Biochemist: A tryptophan sits on a helical face of our target, the TnpV protein from Kitasatospora, among leucines and acidic side chains. The target sequence, possibly a single domain of the protein, is: MNEYSRTAWRYWRVYRPQALADLPEPEAFFTNLGDQAEELETSLWLDLQEAALAESGTEDYEVRLGLSNMARMQAKEKVRAELIYLEKEEGTEHLELPA

The starting design, a 93-residue minibinder, is: EREEEREREEREQEERDKKMIKRLKNFLKILEPIINEILEYLGEDHDDYDDERVQYLIDILYHALQDIAILEKQLFKIKRRMRRRRRRRRRRR

Modelled complex:
């Protein structure tokens, strides 16, 4: 299980309790979801950083690493939106996640 | 018919995996020299070292090393997936 797996499981406990209860093998489900999320993050990261580096044209190592880090943060944001923070179940929208 | 579709899907996945391996390796080749340049700069004797500048470079270096670990993990996962798929193809043959 990876960080995406743990994040998704915590999110489902609060916002998707019926969907979570319906899973026959929750550990396998969230492990697979986390693996899919990591793979998508990597693909998006490479796409975003390649575009940013091509647009910048810089050879400055600090700038290049900064652009790559920004691309990874953007990729993480997209993955969380698409795979992790799925639609909340009715009656859960007002709840807050524990820190 | 079903067999032909499965073989086509496996070939397409094999090609996607090969392309991703190449992209991951190319990115690693870019990161490693950059990390070495930062380490060389930090290892030099600089009269004008600013604590904020040094900390900034250390933070960047830390993130770059994390990037390498992630890329190597993904590279390992893809290579393992390809080996398992190739073994299954040989057994079905």
């Amino acid at each position: 299980m990876n960080e995406y797996s743990r994040t998704a499981w915590r999110y489902w406990r609060v916002y998707r309790p019926q969907a979570l209860a319906d899973l026959p093998e929750p550990e396998a489900f969230f492990t697979n979801l986390g693996d899919q999320a990591e793979e998508l993050e990597t693909s998006l990261w490479l796409d975003l950083q390649e575009a940013a580096l091509a647009e910048s044209g810089t050879e400055d190592y600090e700038v290049r690493l900064g652009l790559s880090n920004m691309a990874r943060m953007q990729a993480k944001e997209k993955v969380r939106a698409e795979l992790i923070y799925l639609e909340k179940e009715e009656g859960t929208e007002h709840l807050e996640l524990p820190a | 018919e079903r067999e032909e579709e499965r073989e086509r899907e496996e070939r397409e996945q094999e090609e996607r995996d090969k392309k991703m391996i190449k992209r991951l390796k190319n990115f690693l080749k870019i990161l490693e020299p950059i990390i070495n340049e930062i380490l060389e700069y930090l290892g030099e004797d600089h009269d004008d070292y600013d604590d904020e500048r040094v900390q900034y470079l250390i933070d960047i270096l830390y993130h770059a090393l994390q990037d390498i670990a992630i890329l190597e993990k993904q590279l390992f996962k893809i290579k393992r997936r390809m080996r398992r798929r190739r073994r299954r193809r040989r057994r079905r043959r």

How do they meet?

Structural biologist: All the structures and outcomes here are computed predictions about the interface, not measurements. The binder's first helix lies along target Leu46 and Tyr61. Its second covers that tryptophan, Trp45, as well as Leu65, and forms salt bridges with target Asp35, Glu38, Glu39, Glu62 and Arg72.

Biochemist: The first round is Arg81His, in the second helix. What happens?

Structural biologist: The predicted effect is negative. Binder Arg81 forms a salt bridge with target Glu39, whereas histidine makes no lasting contact. Being shorter and mostly uncharged, it is probably a poor partner for that carboxylate.

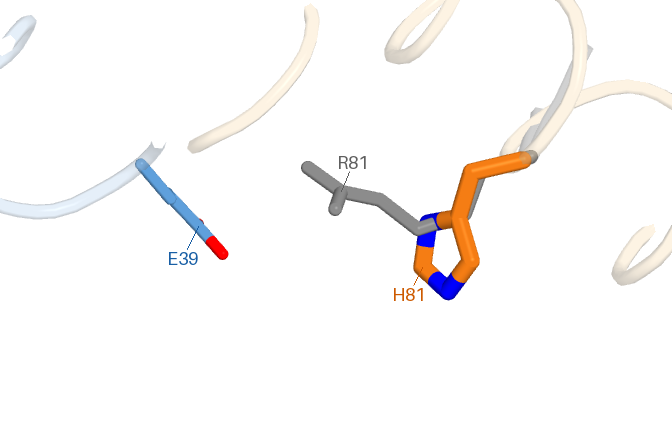
Arg81His beside target Glu39, with the old side chain in gray, the new one in orange and target residues in blue. Each close-up shows one of several predicted models, with close polar atoms joined by dashes; a bond that most other predictions lack is treated as absent in the text.

Biochemist: What about Phe27Ser+Ile70Asp, one mutation in each helix?

Structural biologist: The modelled interface improves, and this becomes the current lead. Binder Phe27 lies against target Trp45, Leu46 and Gln49; serine trades that for a hydrogen bond to Gln49. Binder Ile70 touches target Trp45 and Arg72; aspartate leaves the tryptophan but adds a salt bridge to the arginine. Elsewhere, binder Ile30 meets target Leu53, while binder Ala64 loses target Leu65. Both new side chains find polar partners, but their shares of the gain can't be separated.

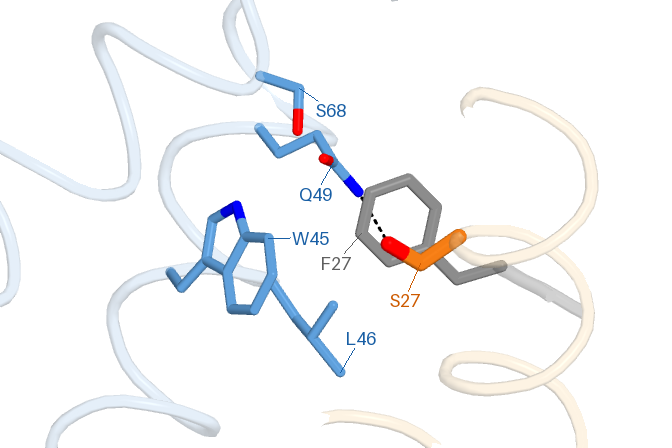
Phe27Ser with target Trp45, Leu46, Gln49 and Ser68.

Biochemist: With those carried forward, how does Arg23Lys in the first helix fare?

Structural biologist: The interface deteriorates sharply in the model. Binder Arg23 rests on target Leu46 and pairs with Asp47 and Glu50. Lysine keeps only the Asp47 bridge, and binder Lys73 also loses target Glu38. Charge alone seems insufficient here: arginine's longer reach and broad guanidinium group can engage several neighbors together.

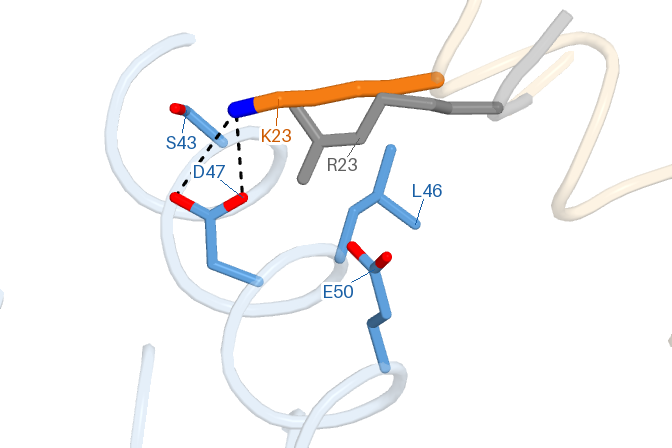
Arg23Lys with target Ser43, Leu46, Asp47 and Glu50.

Biochemist: And Arg23Tyr+Gln74Ser?

Structural biologist: The predicted effect is strongly negative. The binder can't be placed reliably, so there are no new contacts to read. Tyrosine removes the charge facing target Asp47 and Glu50, and serine shortens a second-helix side chain that touches target Thr42. Either could contribute.

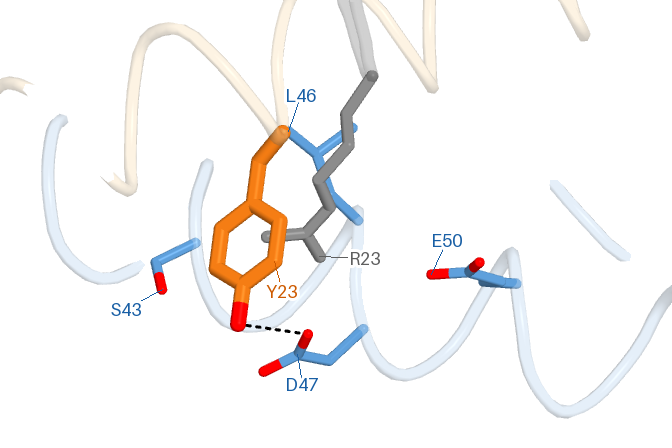
Arg23Tyr with target Ser43, Leu46, Asp47 and Glu50.

Biochemist: What does Arg23Tyr+Glu37Ser do, with both in the first helix?

Structural biologist: The modelled interface deteriorates badly. Binder Tyr23 lies against target Leu46 and hydrogen-bonds to Asp47, but forms no salt bridges. Binder Ser37 contacts target Tyr61, which the glutamate only grazes. Along the second helix, binder Asp70, Lys73 and Gln74 all lose contacts. The missing arginine is a plausible cause, though this pair doesn't isolate it.

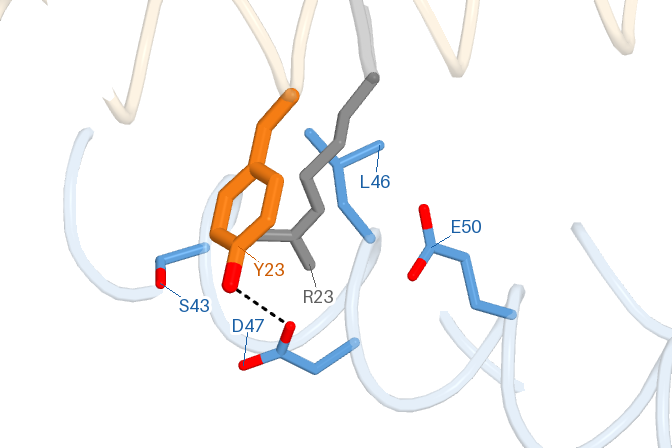
Arg23Tyr among target Ser43, Leu46, Asp47 and Glu50.

Biochemist: How about Arg23Phe+Asp67Trp?

Structural biologist: A large negative effect is predicted, and the pose becomes uncertain. In the current lead, binder Asp67 sits in the second helix against target Trp45 and forms a salt bridge with Arg72. Both mutations put a bulky neutral ring where a charge has a partner, so lost pairing and crowding are each possible.

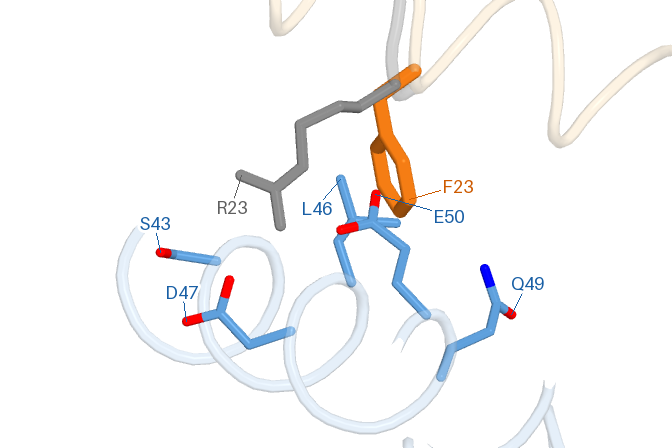
Arg23Phe laid onto the earlier design's pose, with target Ser43, Leu46, Asp47, Gln49 and Glu50.

Biochemist: What comes of Ile34Leu, in the first helix?

Structural biologist: The modelled interface deteriorates. Binder Ile34 touches target Leu65, and leucine keeps that while also reaching Tyr61 and Arg64. The contacts don't explain the decline, but they show that touching more residues needn't mean a better fit.

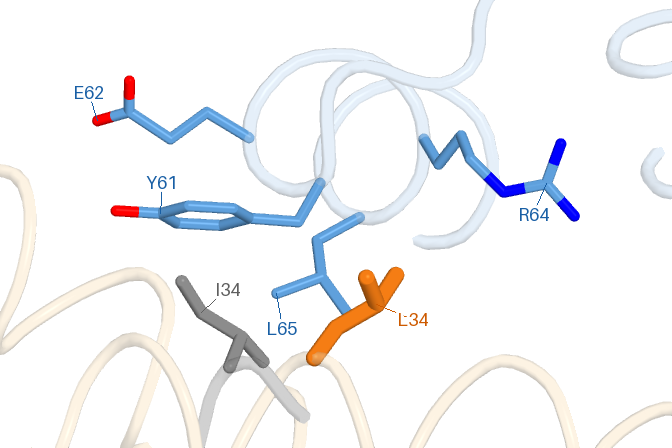
Ile34Leu with target Tyr61, Glu62, Arg64 and Leu65.

Biochemist: And Leu71Ile, in the second helix?

Structural biologist: Its predicted effect is heavily negative. Both side chains contact target Trp45, but with isoleucine, binder Gln74 loses target Thr42. Isoleucine branches next to the backbone, which may fit the indole ring less well and shift the helix.

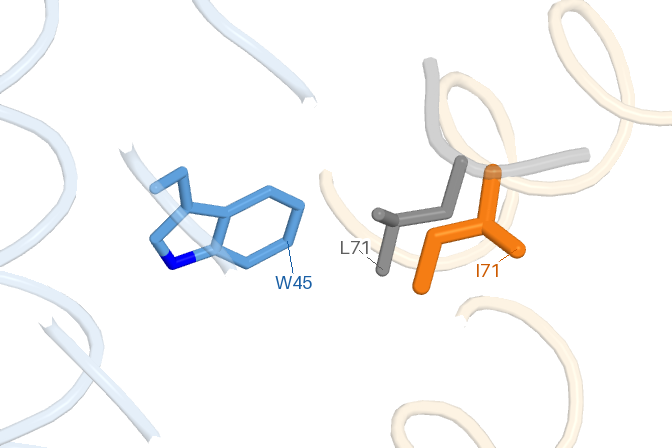
Leu71Ile beside target Trp45.

Biochemist: What does Leu71Met give?

Structural biologist: The modelled interface deteriorates, though less than with isoleucine. Methionine also reaches target Trp45, while binder Ile30 loses target Leu53. Since all these side chains are hydrophobic, I infer that leucine's particular shape matters.

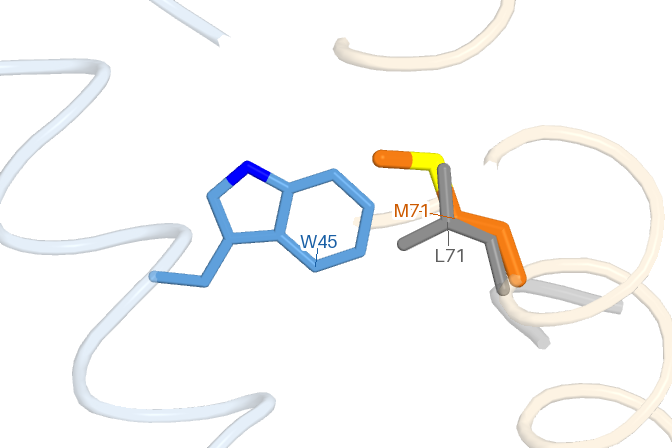
Leu71Met beside target Trp45.

Biochemist: How does Tyr41Asp, in the first helix, turn out?

Structural biologist: The predicted effect is positive, making this the current lead. Binder Tyr41 has no consistent partner, whereas aspartate hydrogen-bonds to target Tyr61; a carboxylate is a good acceptor for a phenolic hydroxyl. Binder Ala64 regains target Leu65, and binder Arg23 gives up target Glu50 for hydrogen bonds to the side chain and backbone of Ser43. The benefit may therefore include a resettling of the wider interface.

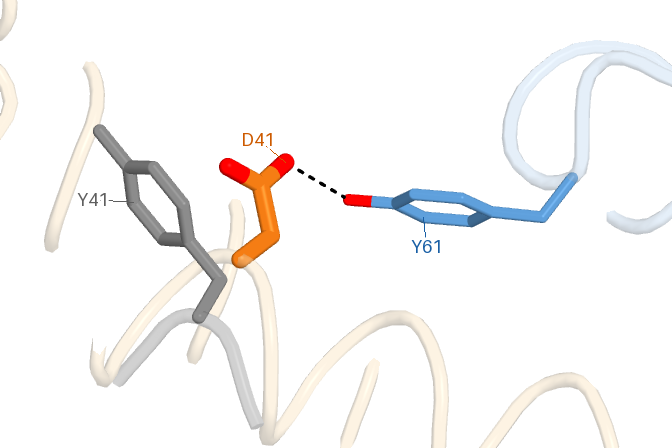
Tyr41Asp beside target Tyr61, with the old binder laid onto the new pose.

Biochemist: Keeping Asp41, what about Leu71Val+Lys79Gln in the second helix?

Structural biologist: The modelled interface deteriorates severely, leaving no dependable pose. Binder Lys79 has no regular contact to lose, while Leu71 covers target Trp45. Valine is shorter and branches like isoleucine, so I suspect it, but the glutamine can't be excluded.

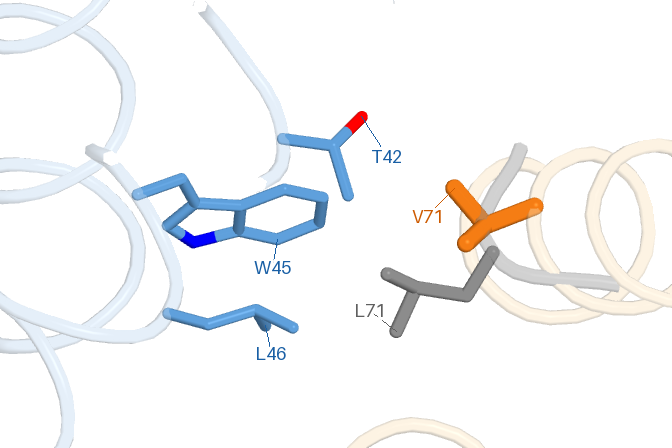
Leu71Val laid onto the earlier design's pose, with target Thr42, Trp45 and Leu46.

Biochemist: And Glu37Leu+Gln74Phe?

Structural biologist: The predicted effect is very negative, with the binder's position unresolved. In the current lead, binder Glu37 rests against target Tyr61, and binder Gln74 touches target Thr42 and hydrogen-bonds to Glu38. Phenylalanine can't make that bond, and leucine removes a charge, but neither is tested alone.

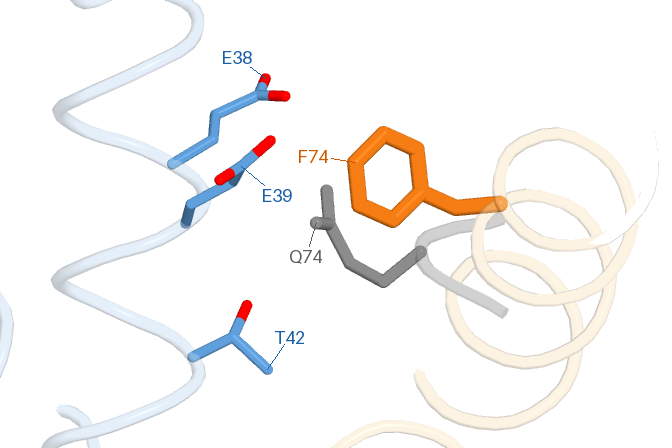
Gln74Phe laid onto the earlier design's pose, with target Glu38, Glu39 and Thr42.

Biochemist: What happens with Asp67Glu?

Structural biologist: The interface deteriorates in the prediction. Glutamate stays against target Trp45 but exchanges the Arg72 salt bridge for a hydrogen bond to Ser68. Binder Tyr56 gains a hydrogen bond to target Glu62, and binder Arg23 loses one to target Ser43. The extra methylene apparently carries the carboxylate away from its charged partner.

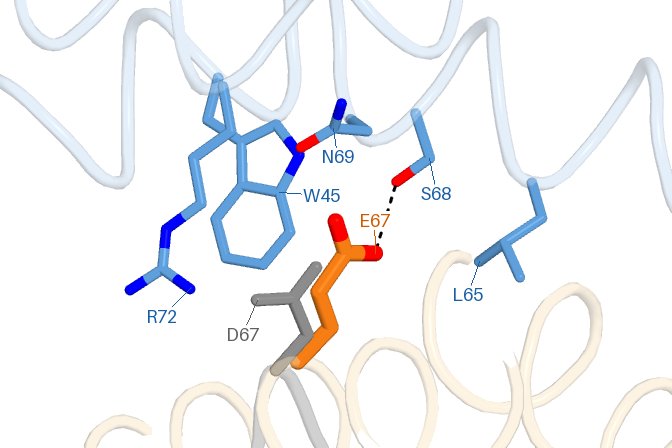
Asp67Glu with target Trp45, Leu65, Ser68, Asn69 and Arg72.

Biochemist: How does Ile60Lys do, in the second helix?

Structural biologist: The predicted effect is markedly negative, and no trustworthy arrangement emerges. Binder Ile60 lies against target Leu65. A flexible, charged lysine is probably a poor substitute in that nonpolar contact.

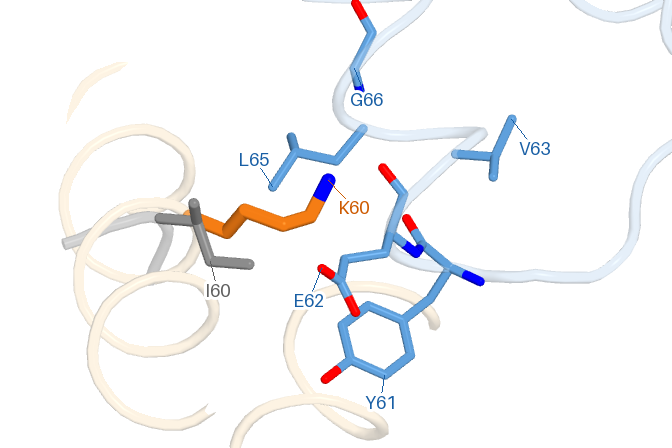
Ile60Lys laid onto the earlier design's pose, with target Tyr61, Glu62, Val63, Leu65 and Gly66.

Biochemist: And the combination Ile60Lys+Asp67Asn?

Structural biologist: Against the current lead, the modelled interface deteriorates greatly, although a pose does form. Binder Lys60 touches target Glu62 and Leu65 without making a salt bridge. Binder Asn67 keeps target Trp45 and hydrogen-bonds to Asn69 and Arg72, but lacks the ionic pairing. The gain at binder Tyr56 and the loss at Arg23 seen with Asp67Glu recur. Lysine is very unfavorable by itself, so asparagine's own cost is unclear.

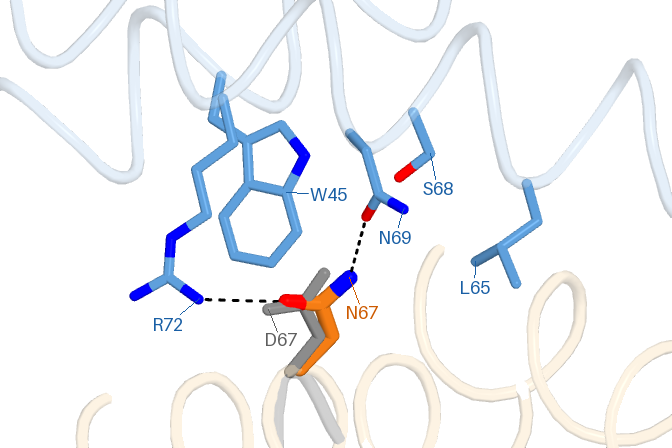
Asp67Asn with target Trp45, Leu65, Ser68, Asn69 and Arg72.

Biochemist: What about Ser27Ala?

Structural biologist: Here the predicted effect is strongly negative, and the model can't settle on a placement. Alanine removes just the hydroxyl that bonds to target Gln49. That suggests the bond matters, with alanine offering neither it nor the broad packing of the original phenylalanine.

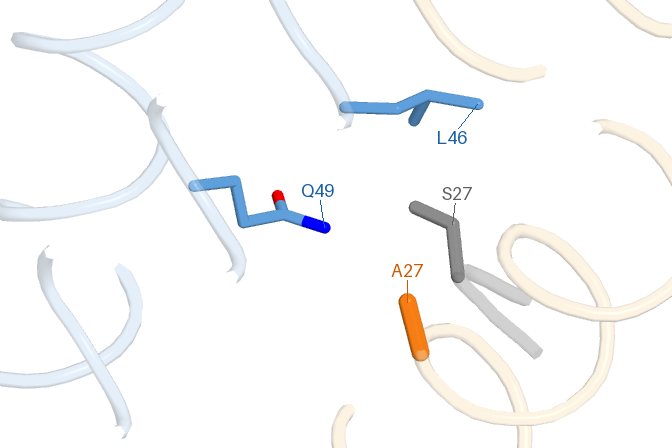
Ser27Ala laid onto the earlier design's pose, with target Leu46 and Gln49.

Biochemist: How does Arg16Lys, early in the first helix, compare?

Structural biologist: The modelled interface is essentially unchanged, so the current lead stays. Neither side chain engages the target consistently. The swap that is costly at binder position 23 seems harmless where there is no partner to lose.

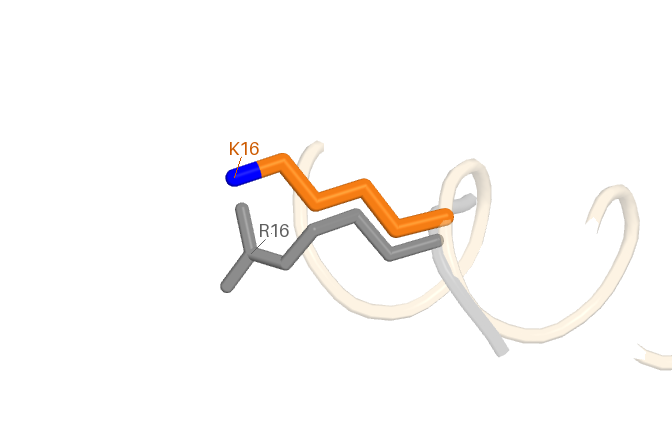
Arg16Lys, with no target residue close enough to be drawn.

Biochemist: And Glu37Leu+Leu57Ile?

Structural biologist: A steeply negative effect is predicted, without a credible pose. Binder Glu37 contacts target Tyr61, which binder Leu57, in the second helix, only brushes. Both pairs containing Glu37Leu fare badly, casting suspicion on that mutation without establishing it as the cause.

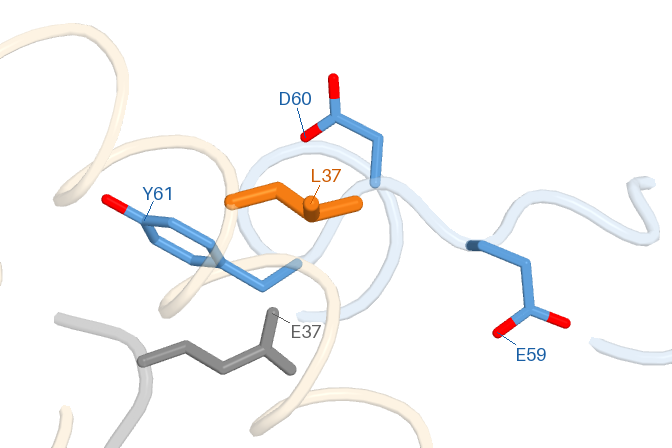
Glu37Leu laid onto the earlier design's pose, with target Glu59, Asp60 and Tyr61.

Biochemist: What does Leu24Ile do in the first helix?

Structural biologist: The predicted effect is about neutral, and the mutation isn't kept. Binder position 24 shifts its contact from target Leu46 to Thr42, while binder Gln74 loses Thr42. The new packing may roughly offset what is lost.

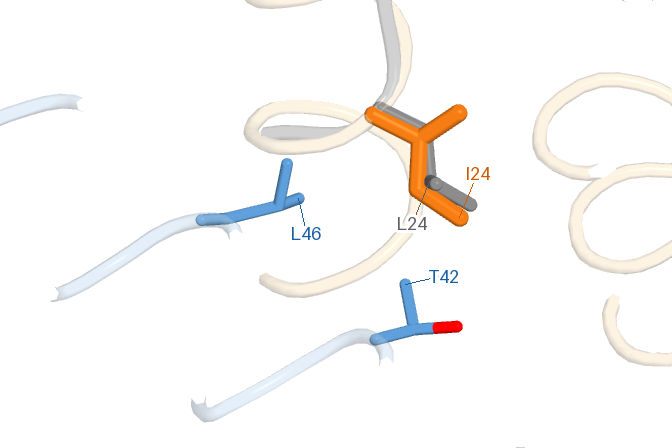
Leu24Ile with target Thr42 and Leu46.

Biochemist: Which design comes out best overall?

Structural biologist: The one carrying Phe27Ser+Tyr41Asp+Ile70Asp. Its modelled interface is greatly improved over the start and is predicted with confidence. Its sequence is: EREEEREREEREQEERDKKMIKRLKNSLKILEPIINEILEDLGEDHDDYDDERVQYLIDILYHALQDIADLEKQLFKIKRRMRRRRRRRRRRR

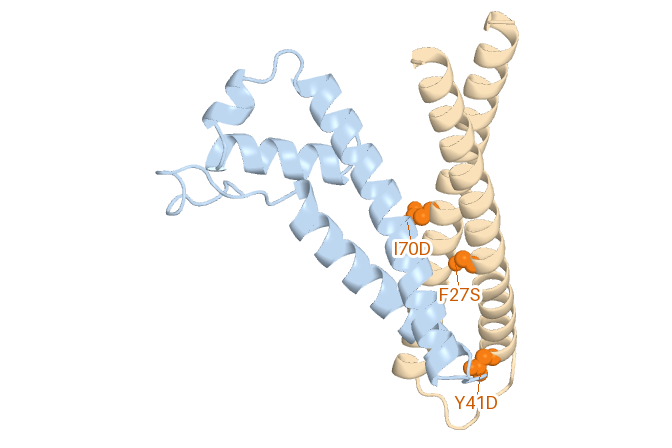
The whole final complex, with the target in pale blue, the binder in pale orange and side chains that differ from the start as orange spheres.

Biochemist: So what does this target want from a binder?

Structural biologist: The predictions favor closely fitted hydrophobic contacts flanked by polar groups of the right length. For packing, they favor binder Leu71 against target Trp45, and binder Ile34 and Ile60 against target Leu65. Near target Leu46, binder position 24 accepts leucine or isoleucine.

For polar contacts, they favor binder Arg23 spanning target Ser43, Leu46 and Asp47, binder Ser27 bonding to target Gln49, and binder Asp41 bonding to target Tyr61. Target Arg72 pairs with binder Asp67 and Asp70, though Asp70 is never tested alone. At the acidic end of the site, binder Arg81 suits target Glu39. Binder Gln74 beside target Glu38 and binder Glu37 beside target Tyr61 look worth keeping, on evidence from paired mutations only.

The predictions argue against putting lysine on the hydrophobic contact at position 60, removing the hydroxyl at 27, or using aromatic rings in place of paired charges. They also warn against assuming that similar side chains are interchangeable: lysine for Arg23, leucine for Ile34, glutamate for Asp67 and isoleucine for Leu71 all make the modelled interface deteriorate.